Interviewer: The target is a sugar ABC transporter substrate-binding protein from Pseudomonadota.

Target sequence: MNGICKQWSTRIAAVGLALVMAGCSSNSYPPLESSIAKQPLTTDPDQYDYRVGPGDSLNIFVWRNPEVSQGVTVRPDGKITTPLVEDIPVSGLTSTEIARKIEEQLSVYIKEPIVTVLVGGFVGPYSEQVRIIGEASEPQALAYREDMTLLDVMISVGGLTEFADGNGASVVRIVDGEQKQYGIRIKDLIQGGDISANVNLLPGDIVIIPESWF

Starting minibinder: SEEERRENRLELQRLLLEAFQLFQKLEDGEDAAIEEFIDKARGFDFESEEEIEEFLAKMFFMLNKAKNLSPENEERLEELMDEVIERLRRFRRQ

The two are predicted to dock like this:
Amino acid sequence: MNGICKQWSTRIAAVGLALVMAGCSSNSYPPLESSIAKQPLTTDPDQYDYRVGPGDSLNIFVWRNPEVSQGVTVRPDGKITTPLVEDIPVSGLTSTEIARKIEEQLSVYIKEPIVTVLVGGFVGPYSEQVRIIGEASEPQALAYREDMTLLDVMISVGGLTEFADGNGASVVRIVDGEQKQYGIRIKDLIQGGDISANVNLLPGDIVIIPESWF
Amino acid sequence: SEEERRENRLELQRLLLEAFQLFQKLEDGEDAAIEEFIDKARGFDFESEEEIEEFLAKMFFMLNKAKNLSPENEERLEELMDEVIERLRRFRRQ
């Protein structure tokens, strides 16, 4: 009886401490809810993905075929051209739909090609992107994708600089026409392996990574 | 179920977090964790074509951006990628 009670008390205290530490980050902003807790997007179904338009830059990766992997710009008529495949209509498509289209066209030349398409140099409205500023290794604007998380952002920007205050970082978000700012714990996520620090992002979010004072 | 889908997505996010941490460590010259990661990825139960595509896209990106990856470690990871690609091809043929 006493040993079982002590074990439960210790486990409850440890869980409680972990939750308090997560809620007591060094950040002065209210924390974003963890992606572990299921949370629907505030205004949109989980079907929203960025769709490319004229002027967008695309990075095309073809596995084991670097000679056909390249960056392209979507033309004013909404098409792209590659050395092997010309005049592919891509305007209004997601990066996944474009990848499937390129795979189909390349199948004439390459057995079962695997293509990944990433949206790069971004000319679309801010409401369709996530922007990263501050002490990321490669700060940039990213096309929003359904279920995009902080981990996805960190992968895309290559993590933090040595000067970053990763647990003092924040997300600026428009909620009901008002700008809100929420704390995030990037260092706990990517260095500490704390998956509870992973959060969902929304279209239009700005991730701000301040410089550490020390 | 919806809870099953959420749990599967969480497990994929854990695997991708481990991948990101692995690439950060490999740039520092450590390779003790690479076989452990490879074994975990080989044993991962991808439940859909979309899960495999997500894993591949993010691994592709991390592998392409790696600057200090030894030729031996690069080959090990590329072999893993080939194995996972074959799993994707089998999914597509079904």

Designer: All structures and binding effects here are computed estimates, untested by experiment.

Interviewer: Where does L17Q, in the binder's first helix, land relative to the starting design?

Designer: Far below it in the predictions. Leu17 rests against the target's Leu151, Leu189 and Gly193, and with glutamine the model finds no reliable bound arrangement. Burying a polar amide in that hydrophobic patch is probably costly. The starting sequence remains the working design.

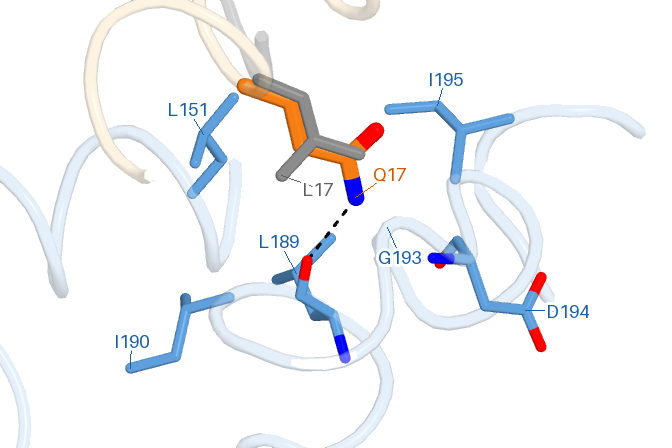
L17Q near the target's Leu151, Leu189 and Gly193, with the old side chain gray, the new one orange and target residues blue. These views use one predicted model apiece and draw its polar contacts as dashes; only those that persist from model to model count as bonds in the text.

Interviewer: Does R93Q, in helix 4, do anything to binding?

Designer: Not really, it's predicted to be neutral. Arg93 forms a salt bridge with the target's Glu112, while glutamine makes no lasting contact. The bridge may be dispensable because the binder's Arg89 also pairs with that glutamate. Arg93 stays.

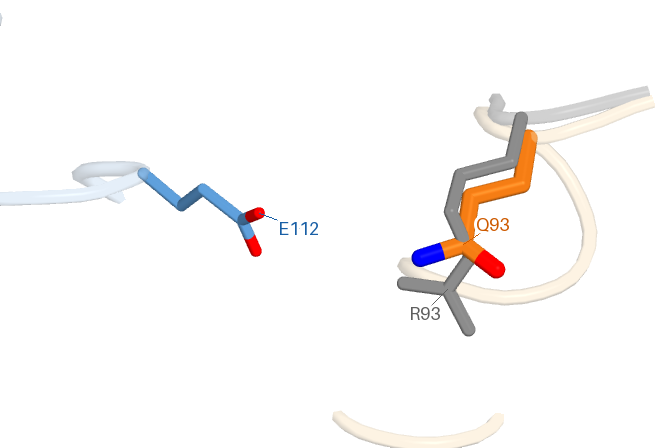
R93Q beside the target's Glu112.

Interviewer: Will L16I let the binder engage the target more strongly?

Designer: No, about as strongly, by the prediction. Leu16, in helix 1, only grazes the target's Leu151, and isoleucine sits more fully against it. Rearranging the same hydrophobic bulk seems to gain little, so the edit isn't kept.

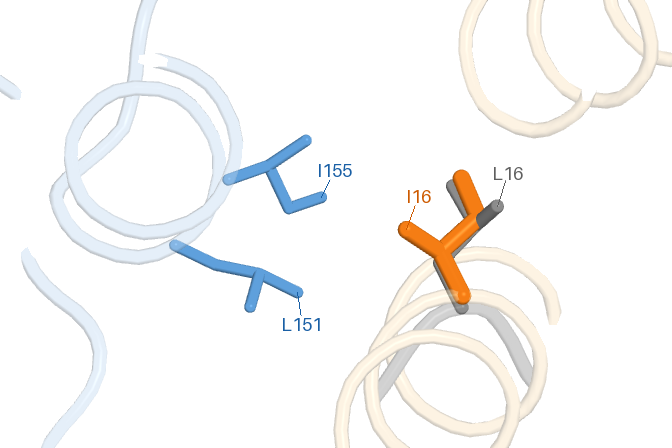
L16I with the target's Leu151 and Ile155.

Interviewer: Is the A57E mutant predicted to bind more strongly?

Designer: Yes, it appears to. Ala57, in helix 3, hardly reaches the target's Thr116. Glutamate lies against the target's Thr116 and Leu118 and forms a salt bridge with its Arg145. The longer side chain plausibly fills unused space while bringing a negative charge to a positive partner. This becomes the working design.

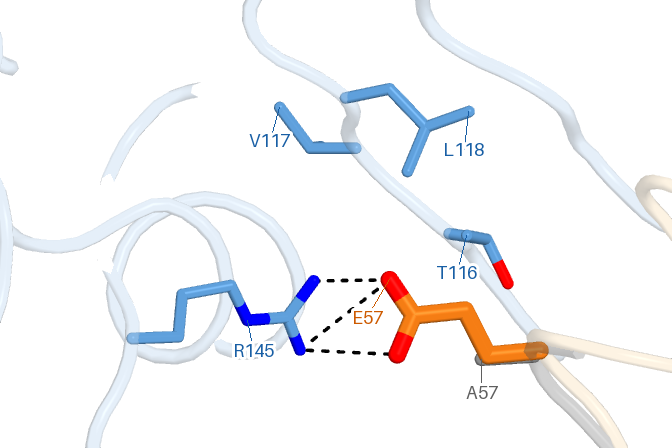
A57E among the target's Thr116, Leu118 and Arg145.

Interviewer: Where does F60M/L63F land relative to the working design?

Designer: Above it, in the predictions. Both edits are in helix 3. Met60 keeps the old phenylalanine's contacts with the target's Phe61 and Trp63, and the binder's Phe63 presses on that tryptophan, which leucine only brushed. Elsewhere, the binder's Phe20 gains the target's Gly159, while its Glu57 loses the target's Leu118.

A flexible chain beside an aromatic ring may fit around the tryptophan better, but this mutant can't divide the credit. Both edits carry forward.

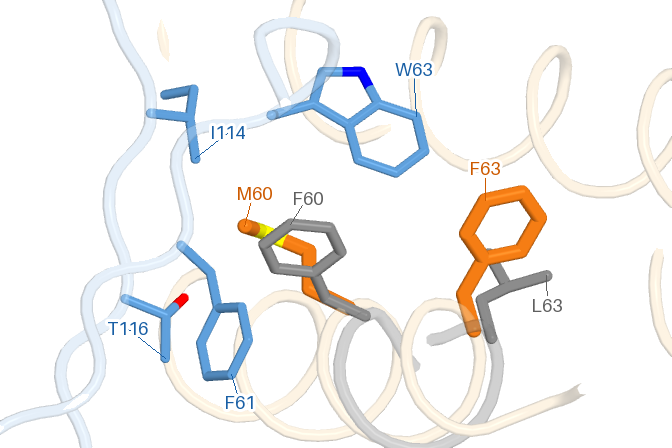
F60M/L63F around the target's Phe61 and Trp63.

Interviewer: Does N73Q change binding at all?

Designer: Not really, the predicted effect is neutral. Neither amide at this helix 4 position holds a contact with the target, so a small extension has little to act on. Asn73 stays.

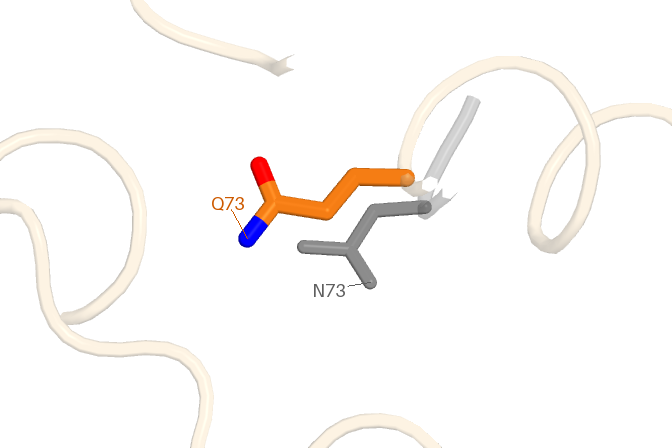
N73Q, with no target residue close enough to be drawn.

Interviewer: Will R14Q give the binder a stronger hold?

Designer: No, the modelled hold is about the same. Arg14, in helix 1, leans on the target's Ile195, and glutamine scarcely does. The binder's Leu17 picks up Ile195, perhaps compensating, while its Phe20 loses the target's Gly159. The working design is unchanged.

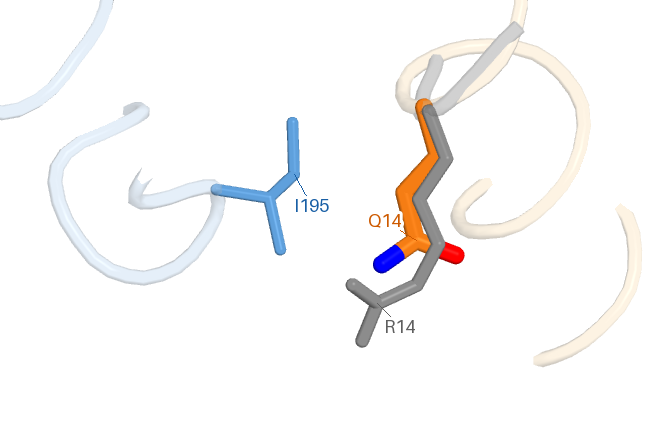
R14Q next to the target's Ile195.

Interviewer: Is E54H predicted to strengthen binding?

Designer: No, it appears comparable. Glu54, in helix 3, sits near the target's Asp152, a like charge, and histidine replaces that with a hydrogen bond. But helix 1 contacts change too. The binder's Gln13 trades a hydrogen bond with the target's Thr149 for one with Ser35, and its Arg9 loses one to the backbone of the target's Asp147. Gains and losses may cancel, and Glu54 stays.

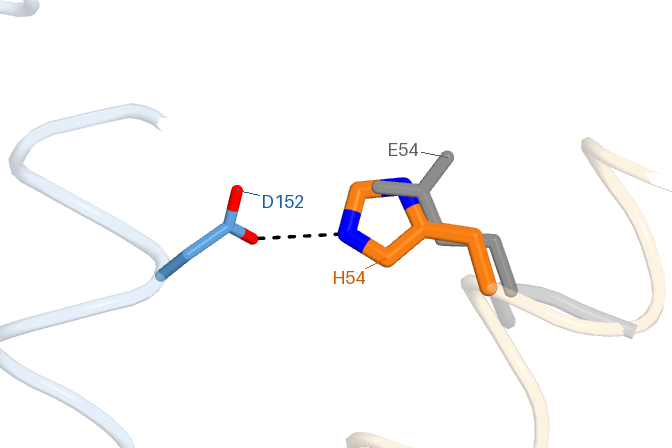
E54H beside the target's Asp152.

Interviewer: Where does N64F fall against the working design?

Designer: On par, as modelled. Asn64, in helix 3, skims the target's Phe61, whereas phenylalanine meets both that ring and the target's Trp63. The contacts don't explain why the added aromatic packing brings no benefit. It isn't kept.

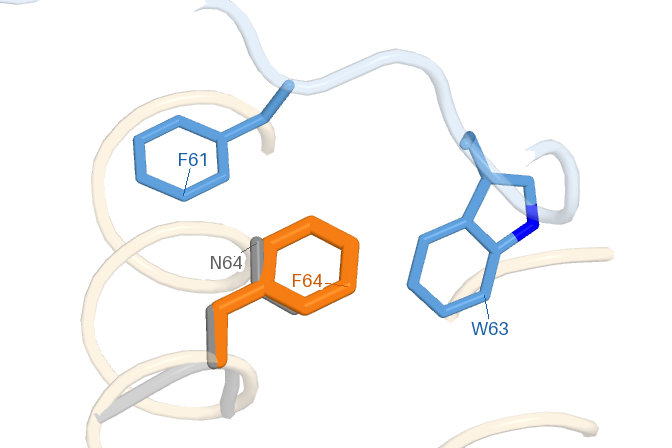
N64F with the target's Phe61 and Trp63.

Interviewer: Does F61I, in the binder's helix 3, affect binding?

Designer: Yes, it's predicted to strengthen it. The binder's Phe61 contacts the target's Leu118, Ile155 and Ser156, and isoleucine keeps Leu118 and Ile155. The binder's Lys65 now lies against the target's Ser156 and hydrogen-bonds to its backbone, and the binder's Asn64 settles against the target's Phe61. A smaller hydrophobic side chain may let its neighbors seat more closely. Ile61 joins the working design.

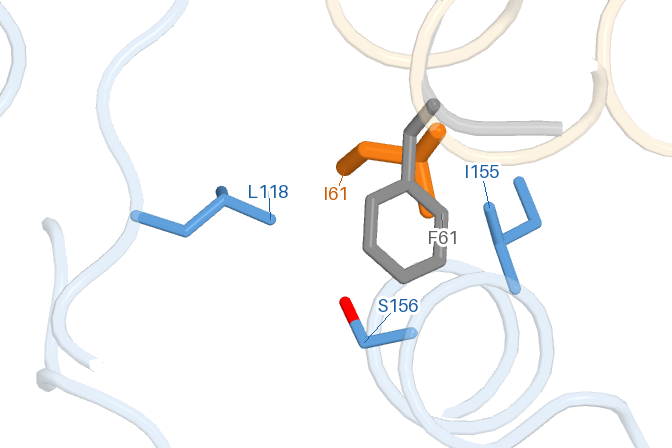
F61I among the target's Leu118, Ile155 and Ser156.

Interviewer: Will the reversion M60F let the binder engage more strongly?

Designer: No, less strongly, the model predicts. Met60 by now touches the target's Phe61, Trp63 and Thr116. Phenylalanine keeps those and adds Val62, although the binder's Lys65 loses the target's Gly158. The rigid ring may fit less comfortably despite touching more. Methionine is favored here, at least alongside the binder's Ile61 and Phe63, and it stays.

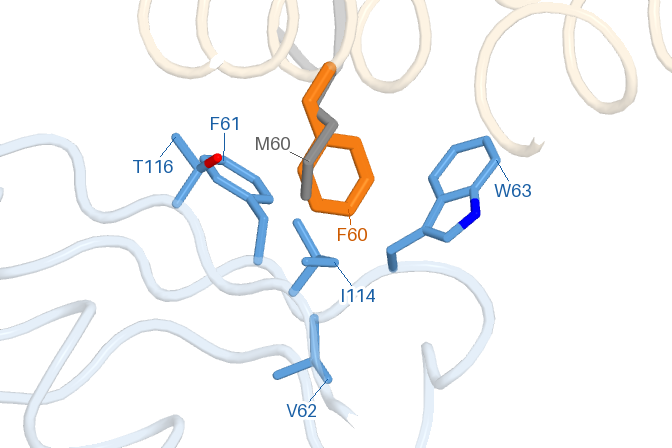
M60F near the target's Phe61, Val62, Trp63 and Thr116.

Interviewer: Is the M62L/R89L mutant predicted to bind more strongly?

Designer: No, it looks comparable. In helix 3, Leu62 rests on the target's Ile155 as methionine did. In helix 4, Leu89 still touches the target's Glu112 but gives up arginine's salt bridge and backbone hydrogen bond. The binder's Phe20 also loses the target's Met154. Those polar links seem dispensable, perhaps because the binder's Arg93 remains, though the two edits could offset each other. Neither is kept.

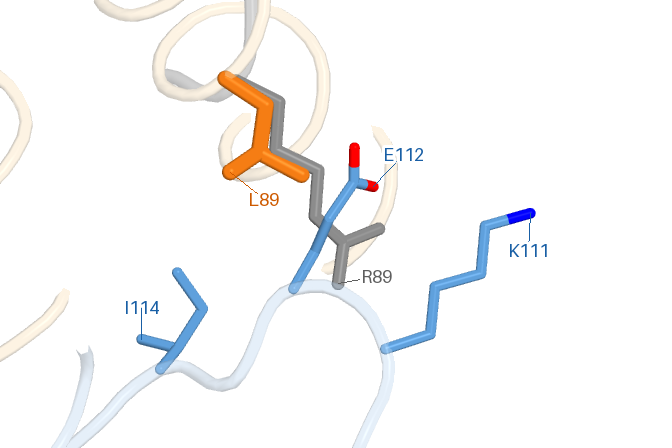
R89L near the target's Lys111, Glu112 and Ile114.

Interviewer: Where does Q21E/M60V land?

Designer: Far below the working design in predicted binding. Gln21, in helix 1, hydrogen-bonds to the backbone of the target's Ile190, while glutamate bonds to that of Gly193 instead. Val60 keeps the target's Phe61 and Trp63 but loses Thr116.

Glutamate normally can't donate a hydrogen bond as glutamine does, and valine is short and less suited to a helix. Either or both could be responsible, and both are dropped.

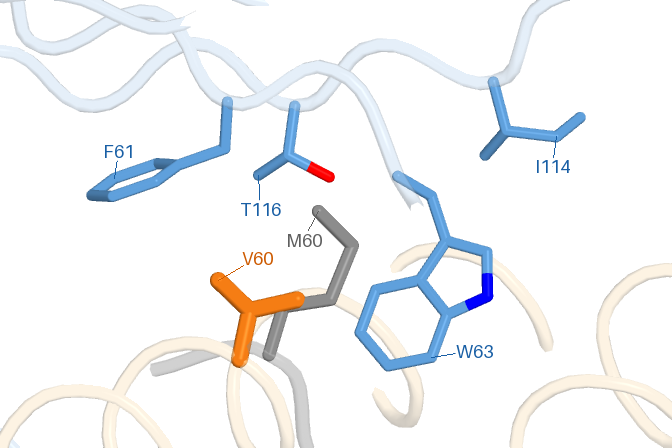
M60V with the target's Phe61, Trp63 and Thr116.

Interviewer: Does Q13L do anything to binding?

Designer: Yes, it's predicted to weaken it greatly. Gln13, in helix 1, hydrogen-bonds to the target's Thr149, Asp152 and Asn198. Leucine can make none of those bonds and rests on the target's Ile195 instead. The binder's Lys58 gains a salt bridge with the target's Asp152, but that apparently can't replace an amide serving a whole polar cluster. Gln13 stays.

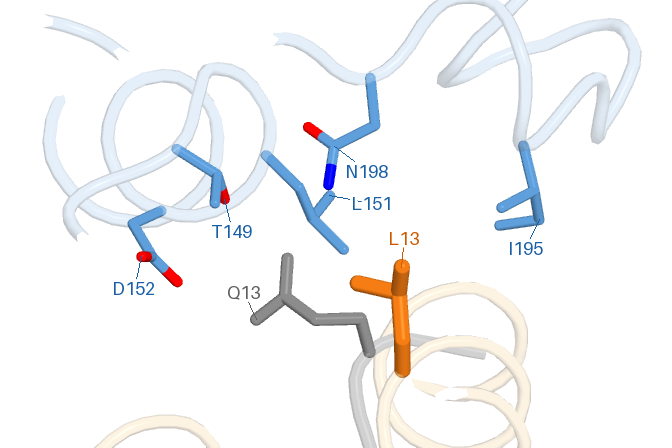
Q13L among the target's Thr149, Asp152, Ile195 and Asn198.

Interviewer: Will R92E let the binder engage more strongly?

Designer: No, far less strongly in the model. Arg92, in helix 4, pairs with the target's Glu103 while sitting near its positive Arg100. Glutamate pairs with Arg100 instead, and the binder shifts position. Its Met60 and Asn64 lose the target's Phe61, and its Ile61 loses the target's Leu118. The new charge pair seems to come at the expense of central packing, so Arg92 stays.

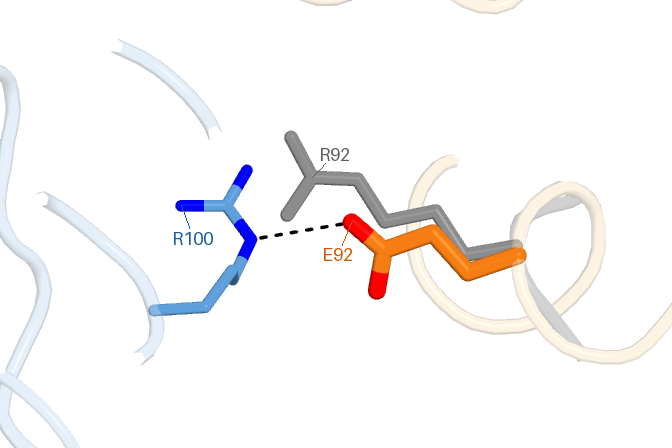
R92E beside the target's Arg100, with the old binder laid onto the new pose.

Interviewer: Is E53D predicted to bind more strongly?

Designer: No, it appears to bind much more weakly. Both acids at this helix 3 position form a salt bridge with the target's Arg100. The binder's Arg9 and Gln13 lose hydrogen bonds to the target's Asp147 and Thr149, but E54H loses those too without a penalty. The shorter aspartate may strain the fit, though the contacts leave the size of the drop unexplained. Glu53 stays.

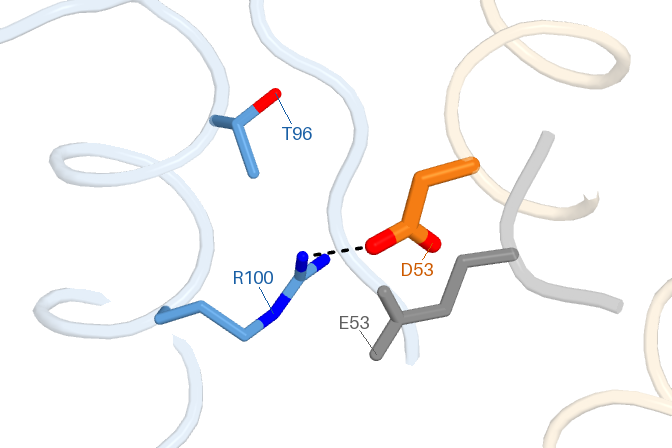
E53D near the target's Thr96 and Arg100.

Interviewer: Where does K65Q land relative to the working design?

Designer: Level with it, by prediction. Lys65, in helix 3, forms a salt bridge with the target's Glu138, lies against Ser156 and Gly158, and hydrogen-bonds to the Ser156 backbone. Glutamine gives up the bridge and packing but bonds to the backbone of both Ile155 and Ser156, which may be an even trade. Lys65 stays.

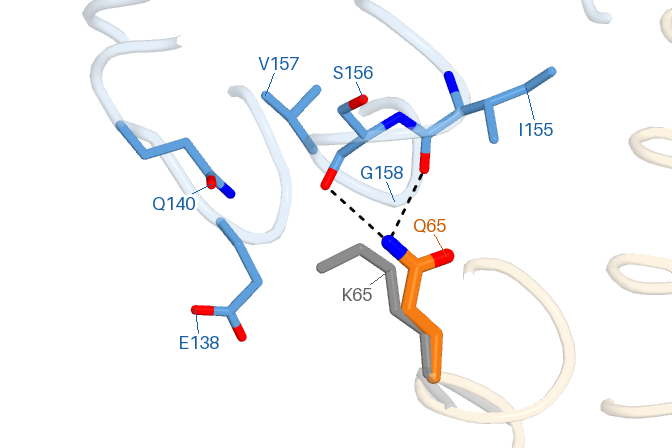
K65Q with the target's Glu138, Ile155, Ser156 and Gly158.

Interviewer: Does M81Q make a difference to binding?

Designer: Yes, it's predicted to weaken it. Both side chains at this helix 4 position touch the target's Trp63, but a polar amide is probably a poorer cover for the ring. Despite new packing elsewhere, the binder's Phe63 loses that tryptophan and its Asn64 loses the target's Phe61. Met81 stays.

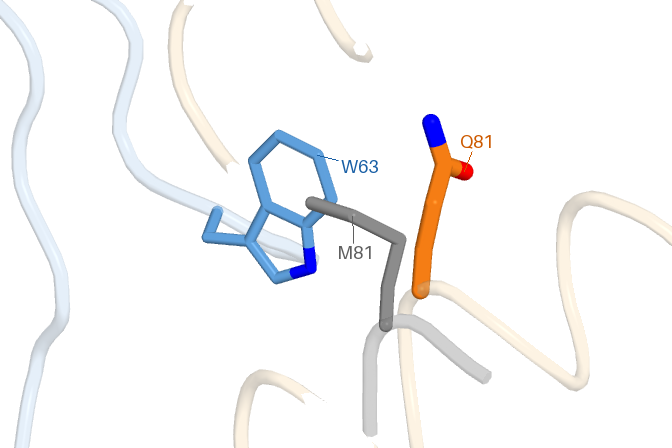
M81Q against the target's Trp63.

Interviewer: Which design comes out best overall?

Designer: The one carrying A57E/F60M/F61I/L63F, all in helix 3. Its predicted binding is far better than the starting design's, and the interface is modelled with confidence.

Final sequence: SEEERRENRLELQRLLLEAFQLFQKLEDGEDAAIEEFIDKARGFDFESEEEIEEFLEKMMIMFNKAKNLSPENEERLEELMDEVIERLRRFRRQ

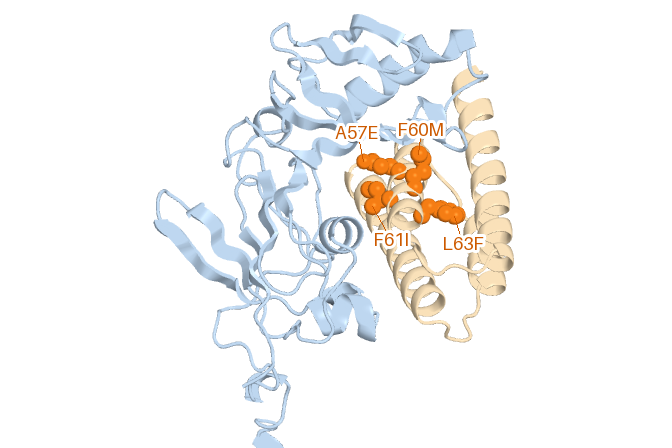
The whole final complex, with the target pale blue, the binder pale orange and side chains that differ from the start as orange spheres.

Interviewer: What does this target want from a binder?

Designer: The predictions favor well-fitted hydrophobic side chains in two regions. One takes the binder's Leu17 against the target's Leu151 and Leu189, with the binder's compact Ile61 against the target's Ile155 and Leu118. The other surrounds the target's Trp63 with the binder's flexible Met60 and Met81, plus Phe63, whose contribution is never isolated.

Among polar binder residues, they favor Gln13 for the target's Thr149, Asp152 and Asn198, Glu57 for its Arg145, full-length Glu53 for its Arg100, and Arg92 for its Glu103. The salt bridges from binder positions 65, 89 and 93 each look replaceable.

They argue against polar amides at binder positions 17 and 81, leucine at 13, aromatic bulk at 60 or 61, a shorter acid at 53, charge reversal at 92, and the Q21E/M60V pair. An added contact seems to pay only when the surrounding packing and hydrogen bonds still fit.